Nanobody mutations against a STAS/SEC14 domain-containing protein

The target, a STAS/SEC14 domain-containing protein from Alteromonadales: MNAHGDFSLLWDGDLLIVKTFGPFNEIGLKITISKIRESILRKDLKSWRKMEVWDEETLGSPDVVSTGEAVAKWYKDNGCYASAIIVCNSLQEQLVDNIISNNTKSFRNQEAAMNWLNLQNT

The starting nanobody, numbered sequentially along its chain: QVQLQESGGGSVQPGGSLTLSCAASGYGLDRIIAGWFRQAPGKENEGVAAIAIVKGTTTYADSVKGRFTISRDNAKDTVYLRMNSLKPEDTAIYYCASIHRSRVTGKLGLYWGQGTQVTVSS

Backbone model:
């Protein structure tokens, strides 16, 4: 079974920037998460923040939604103090703001997300 | 498993109104978020509206703000999309989407309806 879904990542100081390109299947999601976790552990920062840019199809299957909730907990437990997610649609917005809204907030554009991130403290 | 049944689609003249319904059924699952997507021929899926079931907070795409209203009737496990001032550009297959949480496992899942056609033409 082939992995579906793609991503890119970049560190800008203490800010991890992840862009996702759906749809993800279960295998593609596991690979993506594993590579992101590996990058975080290699960077070895005690405290960091994250920006994710989702495309329209990032939430492709039932497993992606449940996995996203668990992964958000892992990020917080591993030093993420603020997470901004740029969303494409109303379902993504509701998911982020109502389900994974611990230290995480949704935005419709990157400027708003960066302004909010710059106000957050450890 | 969750089953989503859309109804209320049809043909209408520009400026007209339609209300779509999406009833959910399934044992052991709580509906947490519901939303509507649409796909016009040759275009990508567009998320148009979403609602958090418990809080009642709503979100909309810019293309439909002021014209479309999402609501819910929790006693009937049904969400509605009231579409006013319809335009030819609103012609699409409309899909209901829901995020449910399992009472047994606590895990989230994303479910889709089969779609209902809305046609706006003179």
């Amino acid at each position: 079974m082939n992995a579906h879904g793609d991503f890119s990542l970049l560190w800008d100081g203490d800010l991890l920037i992840v862009k996702t390109f759906g749809p993800f299947n279960e295998i593609g999601l596991k690979i993506t998460i594993s590579k992101i976790r590996e990058s975080i552990l290699r960077k070895d920062l005690k405290s960091w923040r994250k920006m994710e840019v989702w495309d329209e199809e990032t939430l492709g299957s039932p497993d992606v939604v449940s996995t996203g909730e668990a992964v958000a907990k892992w990020y917080k437990d591993n030093g993420c103090y603020a997470s901004a997610i740029i969303v494409c649609n109303s379902l993504q917005e509701q998911l982020v703001d109502n389900i994974i809204s611990n230290n995480t907030k949704s935005f419709r554009n990157q400027e708003a997300a960066m302004n909010w991130l710059n106000l957050q403290n450890t | 498993q969750v089953q989503l049944q859309e109804s209320g689609g049809g043909s209408v003249q520009p400026g007209g109104s339609l209300t779509l319904s999406c009833a959910a059924s399934g044992y052991g699952l709580d509906r947490i978020i519901a939303g509507w997507f649409r796909q016009a021929p040759g275009k990508e899926n567009e998320g148009v509206a979403a609602i958090a079931i418990v809080k009642g907070t709503t979100t909309y795409a810019d293309s439909v703000k002021g014209r479309f209203t999402i609501s819910r009737d929790n006693a009937k496990d049904t969400v509605y999309l009231r579409m006013n001032s319809l335009k030819p550009e609103d012609t699409a297959i409309y899909y209901c989407a829901s995020i449910h949480r399992s009472r047994v496992t606590g895990k989230l899942g994303l479910y889709w309806g089969q779609g209902t056609q809305v046609t706006v033409s003179s």

All structures here are predicted, and each mutation's effect is inferred from those predictions rather than measured.

1. What does Leu110Pro do in the binder's CDR3, where the leucine rests against target Leu59 and Val65? The modelled interaction gets much weaker, so the starting sequence remains the working design. No reliable pose emerges, but proline probably both sacrifices a hydrophobic contact and constrains the backbone.

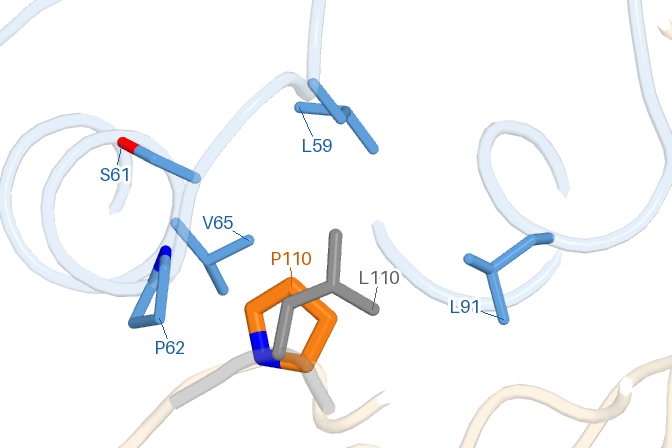
Leu110Pro on the earlier pose near target Leu59 and Val65, with the old side chain gray, the new one orange and target residues blue. Throughout, dashed lines are the polar contacts of just the one model drawn; the discussion ignores those that don't recur across predictions.

2. How do Ile99Leu, Gly109Ala and Leu110Ala fare together? In CDR3, Ile99 packs against target Val65, Leu91 and Leu95, Gly109 grazes target Pro62, and Leu110 meets target Leu59 and Val65. The calculation strongly disfavors the trio, which is dropped. The binder's placement becomes uncertain. Reshaping two hydrophobic contacts may be the cause, though no mutation can be singled out.

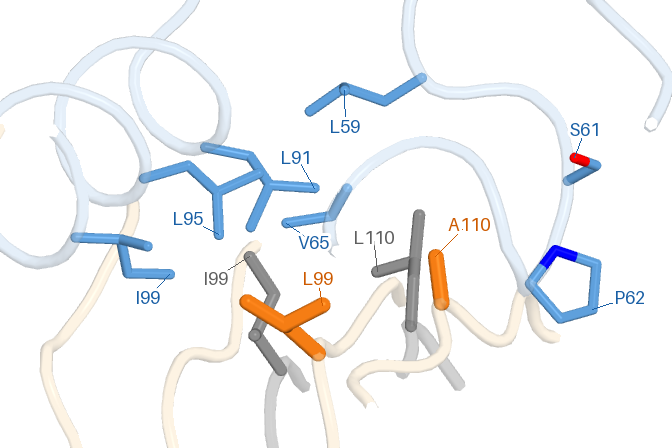
Leu110Ala and Ile99Leu with target Leu59, Val65, Leu91 and Leu95.

3. What about Ile32Arg, Ile33Leu and Ile99Leu? In CDR1, Ile32 touches the target's Ile99, while Ile33 touches that residue plus Gln94 and Leu95; the binder's own Ile99 covers target Val65, Leu91 and Leu95. This variant is expected to be a far weaker binder and is set aside. With no trustworthy pose, the cause could be charge beside a nonpolar patch, altered side-chain branching, or both.

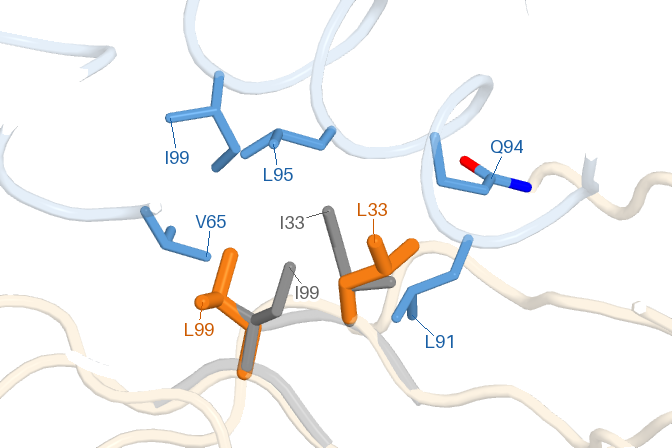
Ile33Leu and Ile99Leu on the earlier pose, with target Val65, Leu91, Gln94, Leu95 and Ile99.

4. What follows from Ala50Met in CDR2, where alanine sits against target Ser90 and Gln94 and hydrogen-bonds to Gln94 through its backbone? The modelled interaction weakens, and alanine stays. The model cannot settle on a complex, perhaps because methionine is too long for a spot so close to the target's helix.

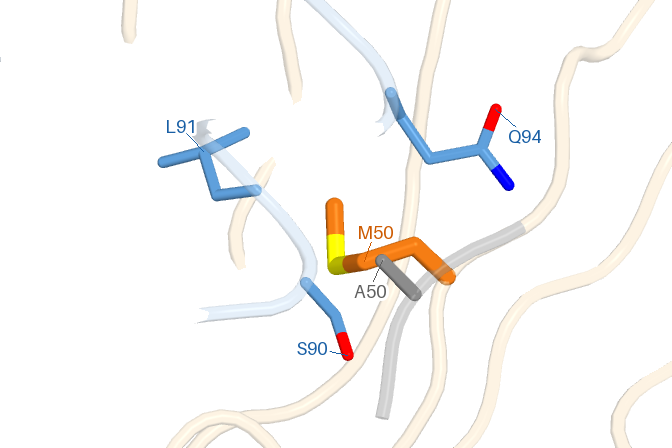
Ala50Met with target Ser90, Leu91 and Gln94.

5. And Ile51Met, at a CDR2 residue that only brushes target Gln94? The calculation favors it, and it enters the working design. Methionine also makes little contact, but binder Ala52 gains a backbone hydrogen bond to Gln94, binder Thr57 gains a hydrogen bond to it, and Ala50 loses its own. The benefit seems indirect, possibly a small resettling of the loop.

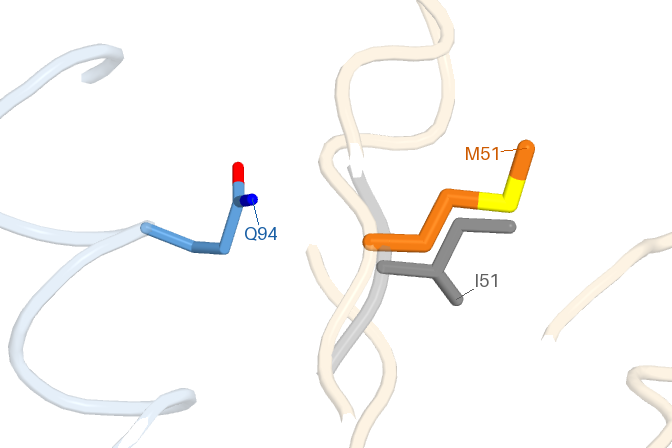
Ile51Met with target Gln94.

6. What happens with Ala34Glu, Gly35Ala and Arg101Leu? The two CDR1 residues barely reach target Leu91, while Arg101 in CDR3 forms a salt bridge with target Glu69. A much weaker binder is expected, so none is kept. No dependable pose results. Leucine cannot pair with the glutamate, and the CDR1 changes may add crowding, but their shares are inseparable.

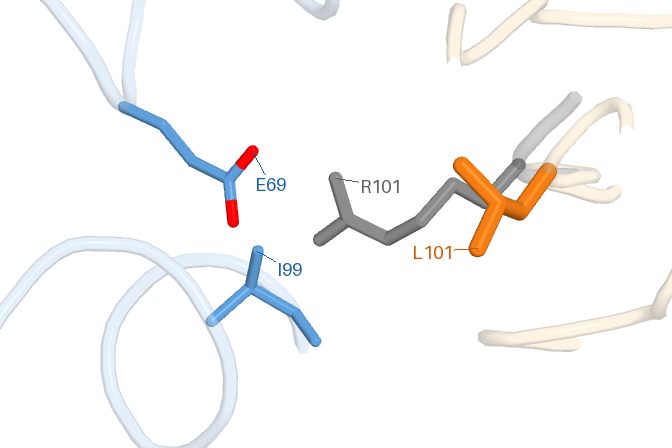
Arg101Leu on the earlier pose, with target Glu69 and Ile99.

7. How does Thr59Met play out? This CDR2 threonine packs against target Glu93 and hydrogen-bonds to Gln94 and the backbone of Ser90. The mutation is heavily disfavored by the calculation and discarded. The complex is no longer predicted with confidence, plausibly because a long side chain lacks room against this polar stretch.

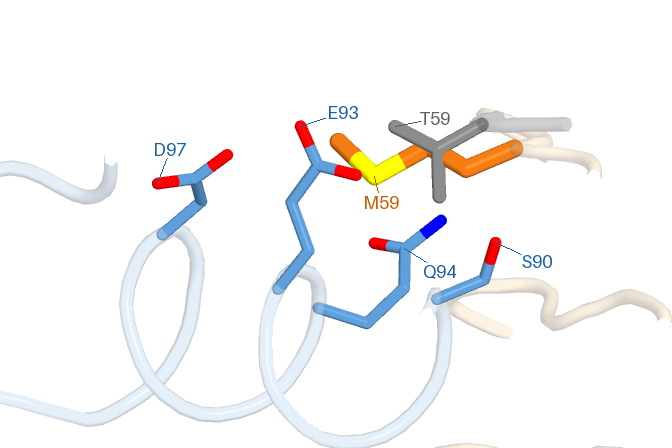
Thr59Met with target Ser90, Glu93, Gln94 and Asp97.

8. What comes of combining Ile33Ala, Ala50Val and Thr59Ser? Binder Ile33 lies against target Gln94, Leu95 and Ile99, Ala50 against Ser90 and Gln94, and Thr59 against Ser90, Glu93 and Gln94. The modelled interaction becomes far weaker, leaving the working design unchanged. The pose is unresolved; lost packing at 33 or added bulk at 50 could be responsible, and serine cannot be judged separately.

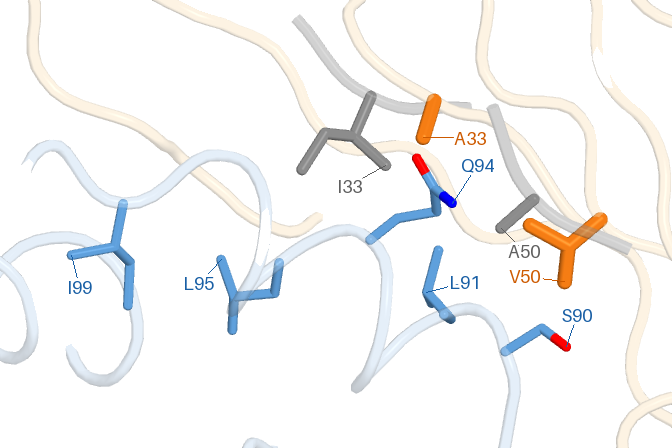
Ile33Ala and Ala50Val with target Ser90, Leu91, Gln94, Leu95 and Ile99.

9. What does Ile99Phe do where the binder's isoleucine meets target Val65, Leu91 and Leu95? The calculation strongly disfavors it, and isoleucine is retained. No convincing pose appears. Since phenylalanine is also hydrophobic, the likely problem is shape: a broad, rigid ring may fit poorly among these aliphatic side chains.

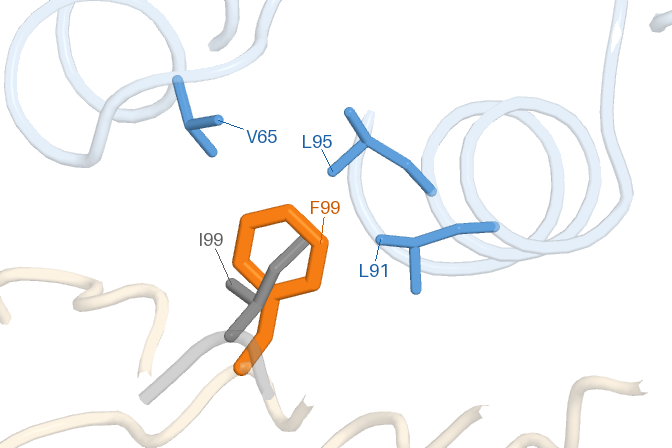
Ile99Phe with target Val65, Leu91 and Leu95.

10. What is the effect of Ile33Gly, which removes the CDR1 side chain touching target Gln94, Leu95 and Ile99? The variant is expected to bind much more weakly and is not carried forward. Its position on the target is uncertain, but this lone mutation suggests that the isoleucine's hydrophobic bulk matters, consistent with round 8.

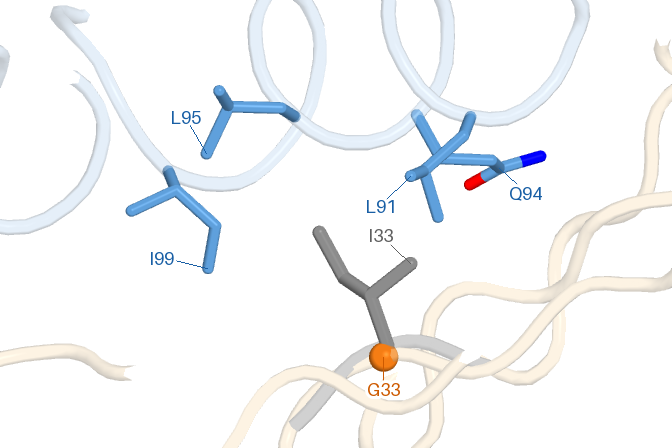
Ile33Gly on the earlier pose, with target Leu91, Gln94, Leu95 and Ile99.

11. How about Gly35Val, at a CDR1 glycine that just skims target Leu91? The modelled interaction gets much weaker, so glycine remains. There is no reliable complex to inspect. Valine may crowd Leu91 or disturb the nanobody's own packing, so a residue with little contact need not have spare room.

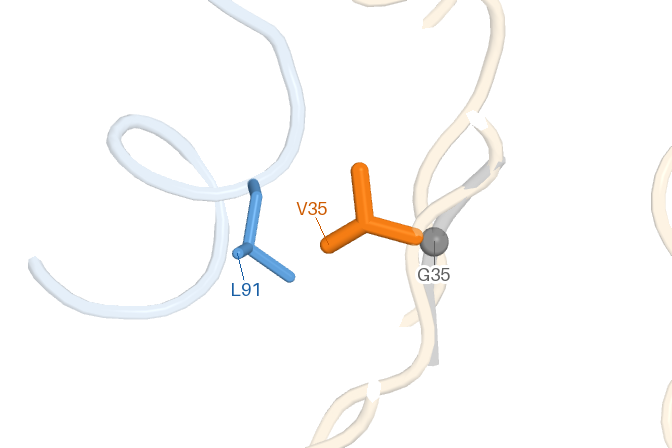
Gly35Val on the earlier pose, with target Leu91.

12. What does Thr59Gly do, given the threonine's hydrogen bonds to target Ser90 and Gln94 and its contact with Glu93? It is expected to give a stronger binder and joins Ile51Met in the working design. Glycine only grazes those residues. Binder Ile33 gains packing against target Leu91, while Ala50 loses its packing on Gln94 and Ala52 its backbone bond there. Removing the side chain may let the surfaces settle together in a way that outweighs the lost bonds.

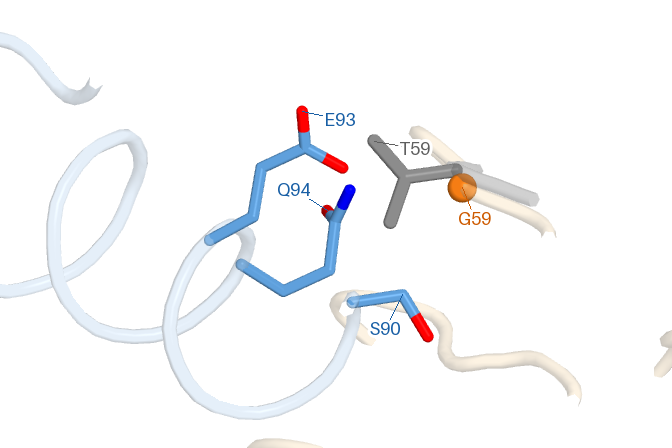
Thr59Gly with target Ser90, Glu93 and Gln94.

13. Where do Ile32Val, His100Phe and Gly109Ala lead? Ile32 in CDR1 rests on the target's Ile99, and neither CDR3 residue now has a steady target contact. The modelled interaction gets stronger, and all three are carried forward. Val32 keeps the same partner, Phe100 has no steady one, and Ala109 lightly touches target Val65. These contacts do not explain the gain, and no single mutation can take credit.

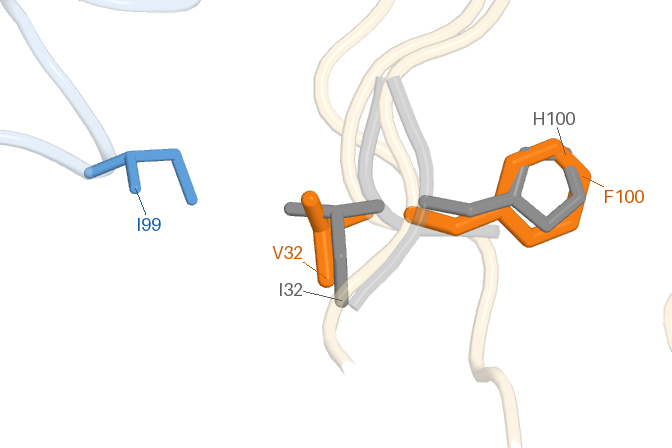
Ile32Val and His100Phe with target Ile99.

14. What results from Ala50Pro, with this CDR2 alanine now nestled against target Ser90 and Leu91? The calculation disfavors it by a wide margin, and alanine is kept. The model finds no secure pose. Proline adds bulk and removes a backbone hydrogen-bond donor, either of which might upset this close approach.

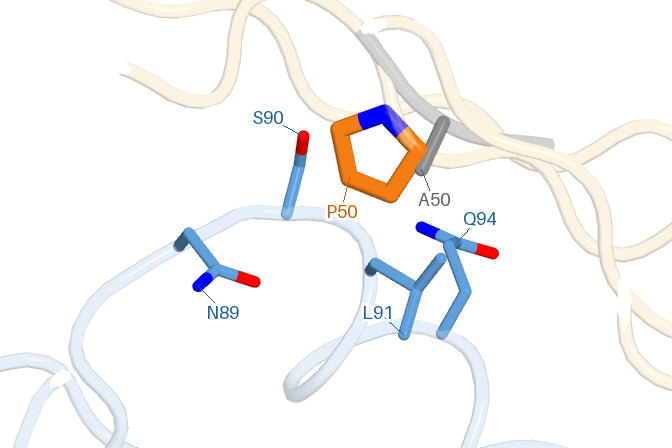
Ala50Pro on the earlier pose, with target Asn89, Ser90, Leu91 and Gln94.

15. How does Ile99Tyr fare, with the binder's isoleucine currently touching target Val65 and Leu95? A far weaker binder is expected, and the mutation is dropped. Tyrosine hydrogen-bonds to the backbone of target Leu59 and packs against Leu91 and Leu95. However, binder Ile33, Lys55 and Leu108 lose their packing on target Leu91, Asn98 and Glu69, respectively. As with phenylalanine, the ring probably fits badly, here at its neighbors' expense.

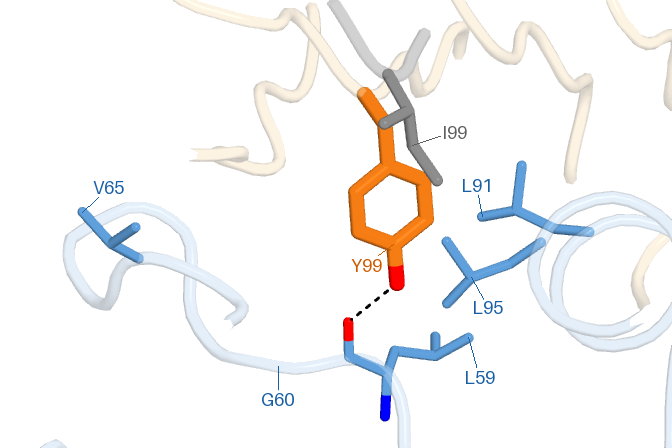
Ile99Tyr with target Leu59, Val65, Leu91 and Leu95.

16. What does Gly59His do in CDR2, where the glycine's backbone now hydrogen-bonds to target Ser90? The modelled interaction is much weaker, so glycine stays. The binder adopts a different pose, with histidine merely brushing target Asn89. Together with methionine and glycine, this suggests that the position has little room for a side chain.

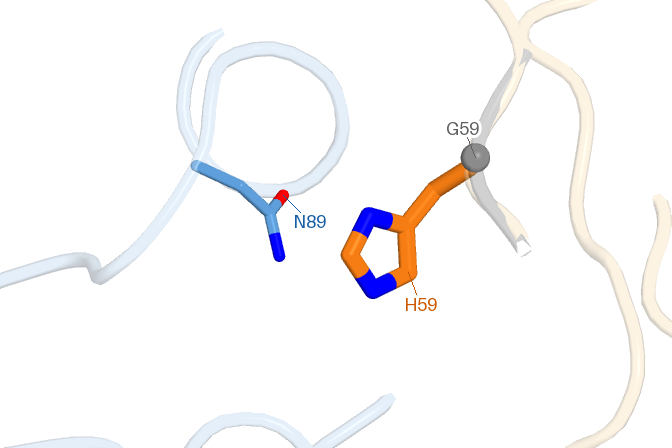
Gly59His with target Asn89, showing the old binder laid onto the new pose.

The best design overall comes from round 13 and carries Ile32Val, Ile51Met, Thr59Gly, His100Phe and Gly109Ala. It has a confidently predicted interface and is expected to be a far stronger binder than the start.

Its sequence: QVQLQESGGGSVQPGGSLTLSCAASGYGLDRVIAGWFRQAPGKENEGVAAMAIVKGTTGYADSVKGRFTISRDNAKDTVYLRMNSLKPEDTAIYYCASIFRSRVTGKLALYWGQGTQVTVSS

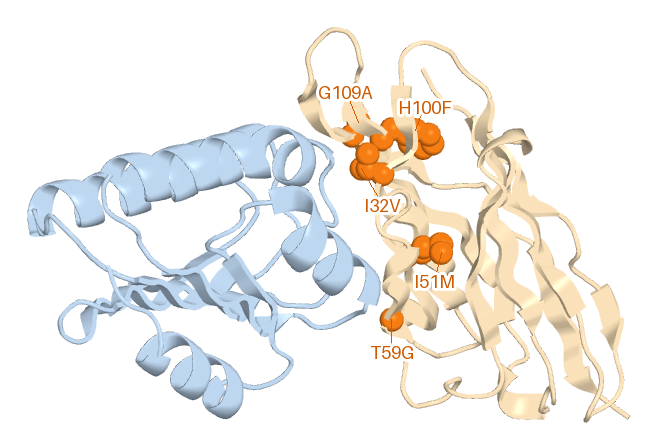
The whole final complex, with the target pale blue, the binder pale orange and side chains that differ from the start as orange spheres.

What does this target want from a binder? The predictions favor aliphatic side chains over its largely helical hydrophobic patch of Val65, Leu91, Leu95 and Ile99. Binder Ile33, Ile99 and Leu110 have the clearest support, with Val32, Leu108 and framework Phe37 adding contacts. At the polar edges, binder Arg101 pairs with target Glu69, Thr57 hydrogen-bonds to Gln94 and Asn98, and Ala52 and Lys55 rest against Asn98, though none of these is tested alone.

Near target Ser90 and Leu91, the predictions favor small binder residues: glycine at 35 and 59, and alanine at 50. Methionine is preferred to isoleucine at 51, apparently indirectly. They argue against bulk at those small positions, aromatic rings at binder position 99, removing the side chain at 33, and proline at 50 or 110.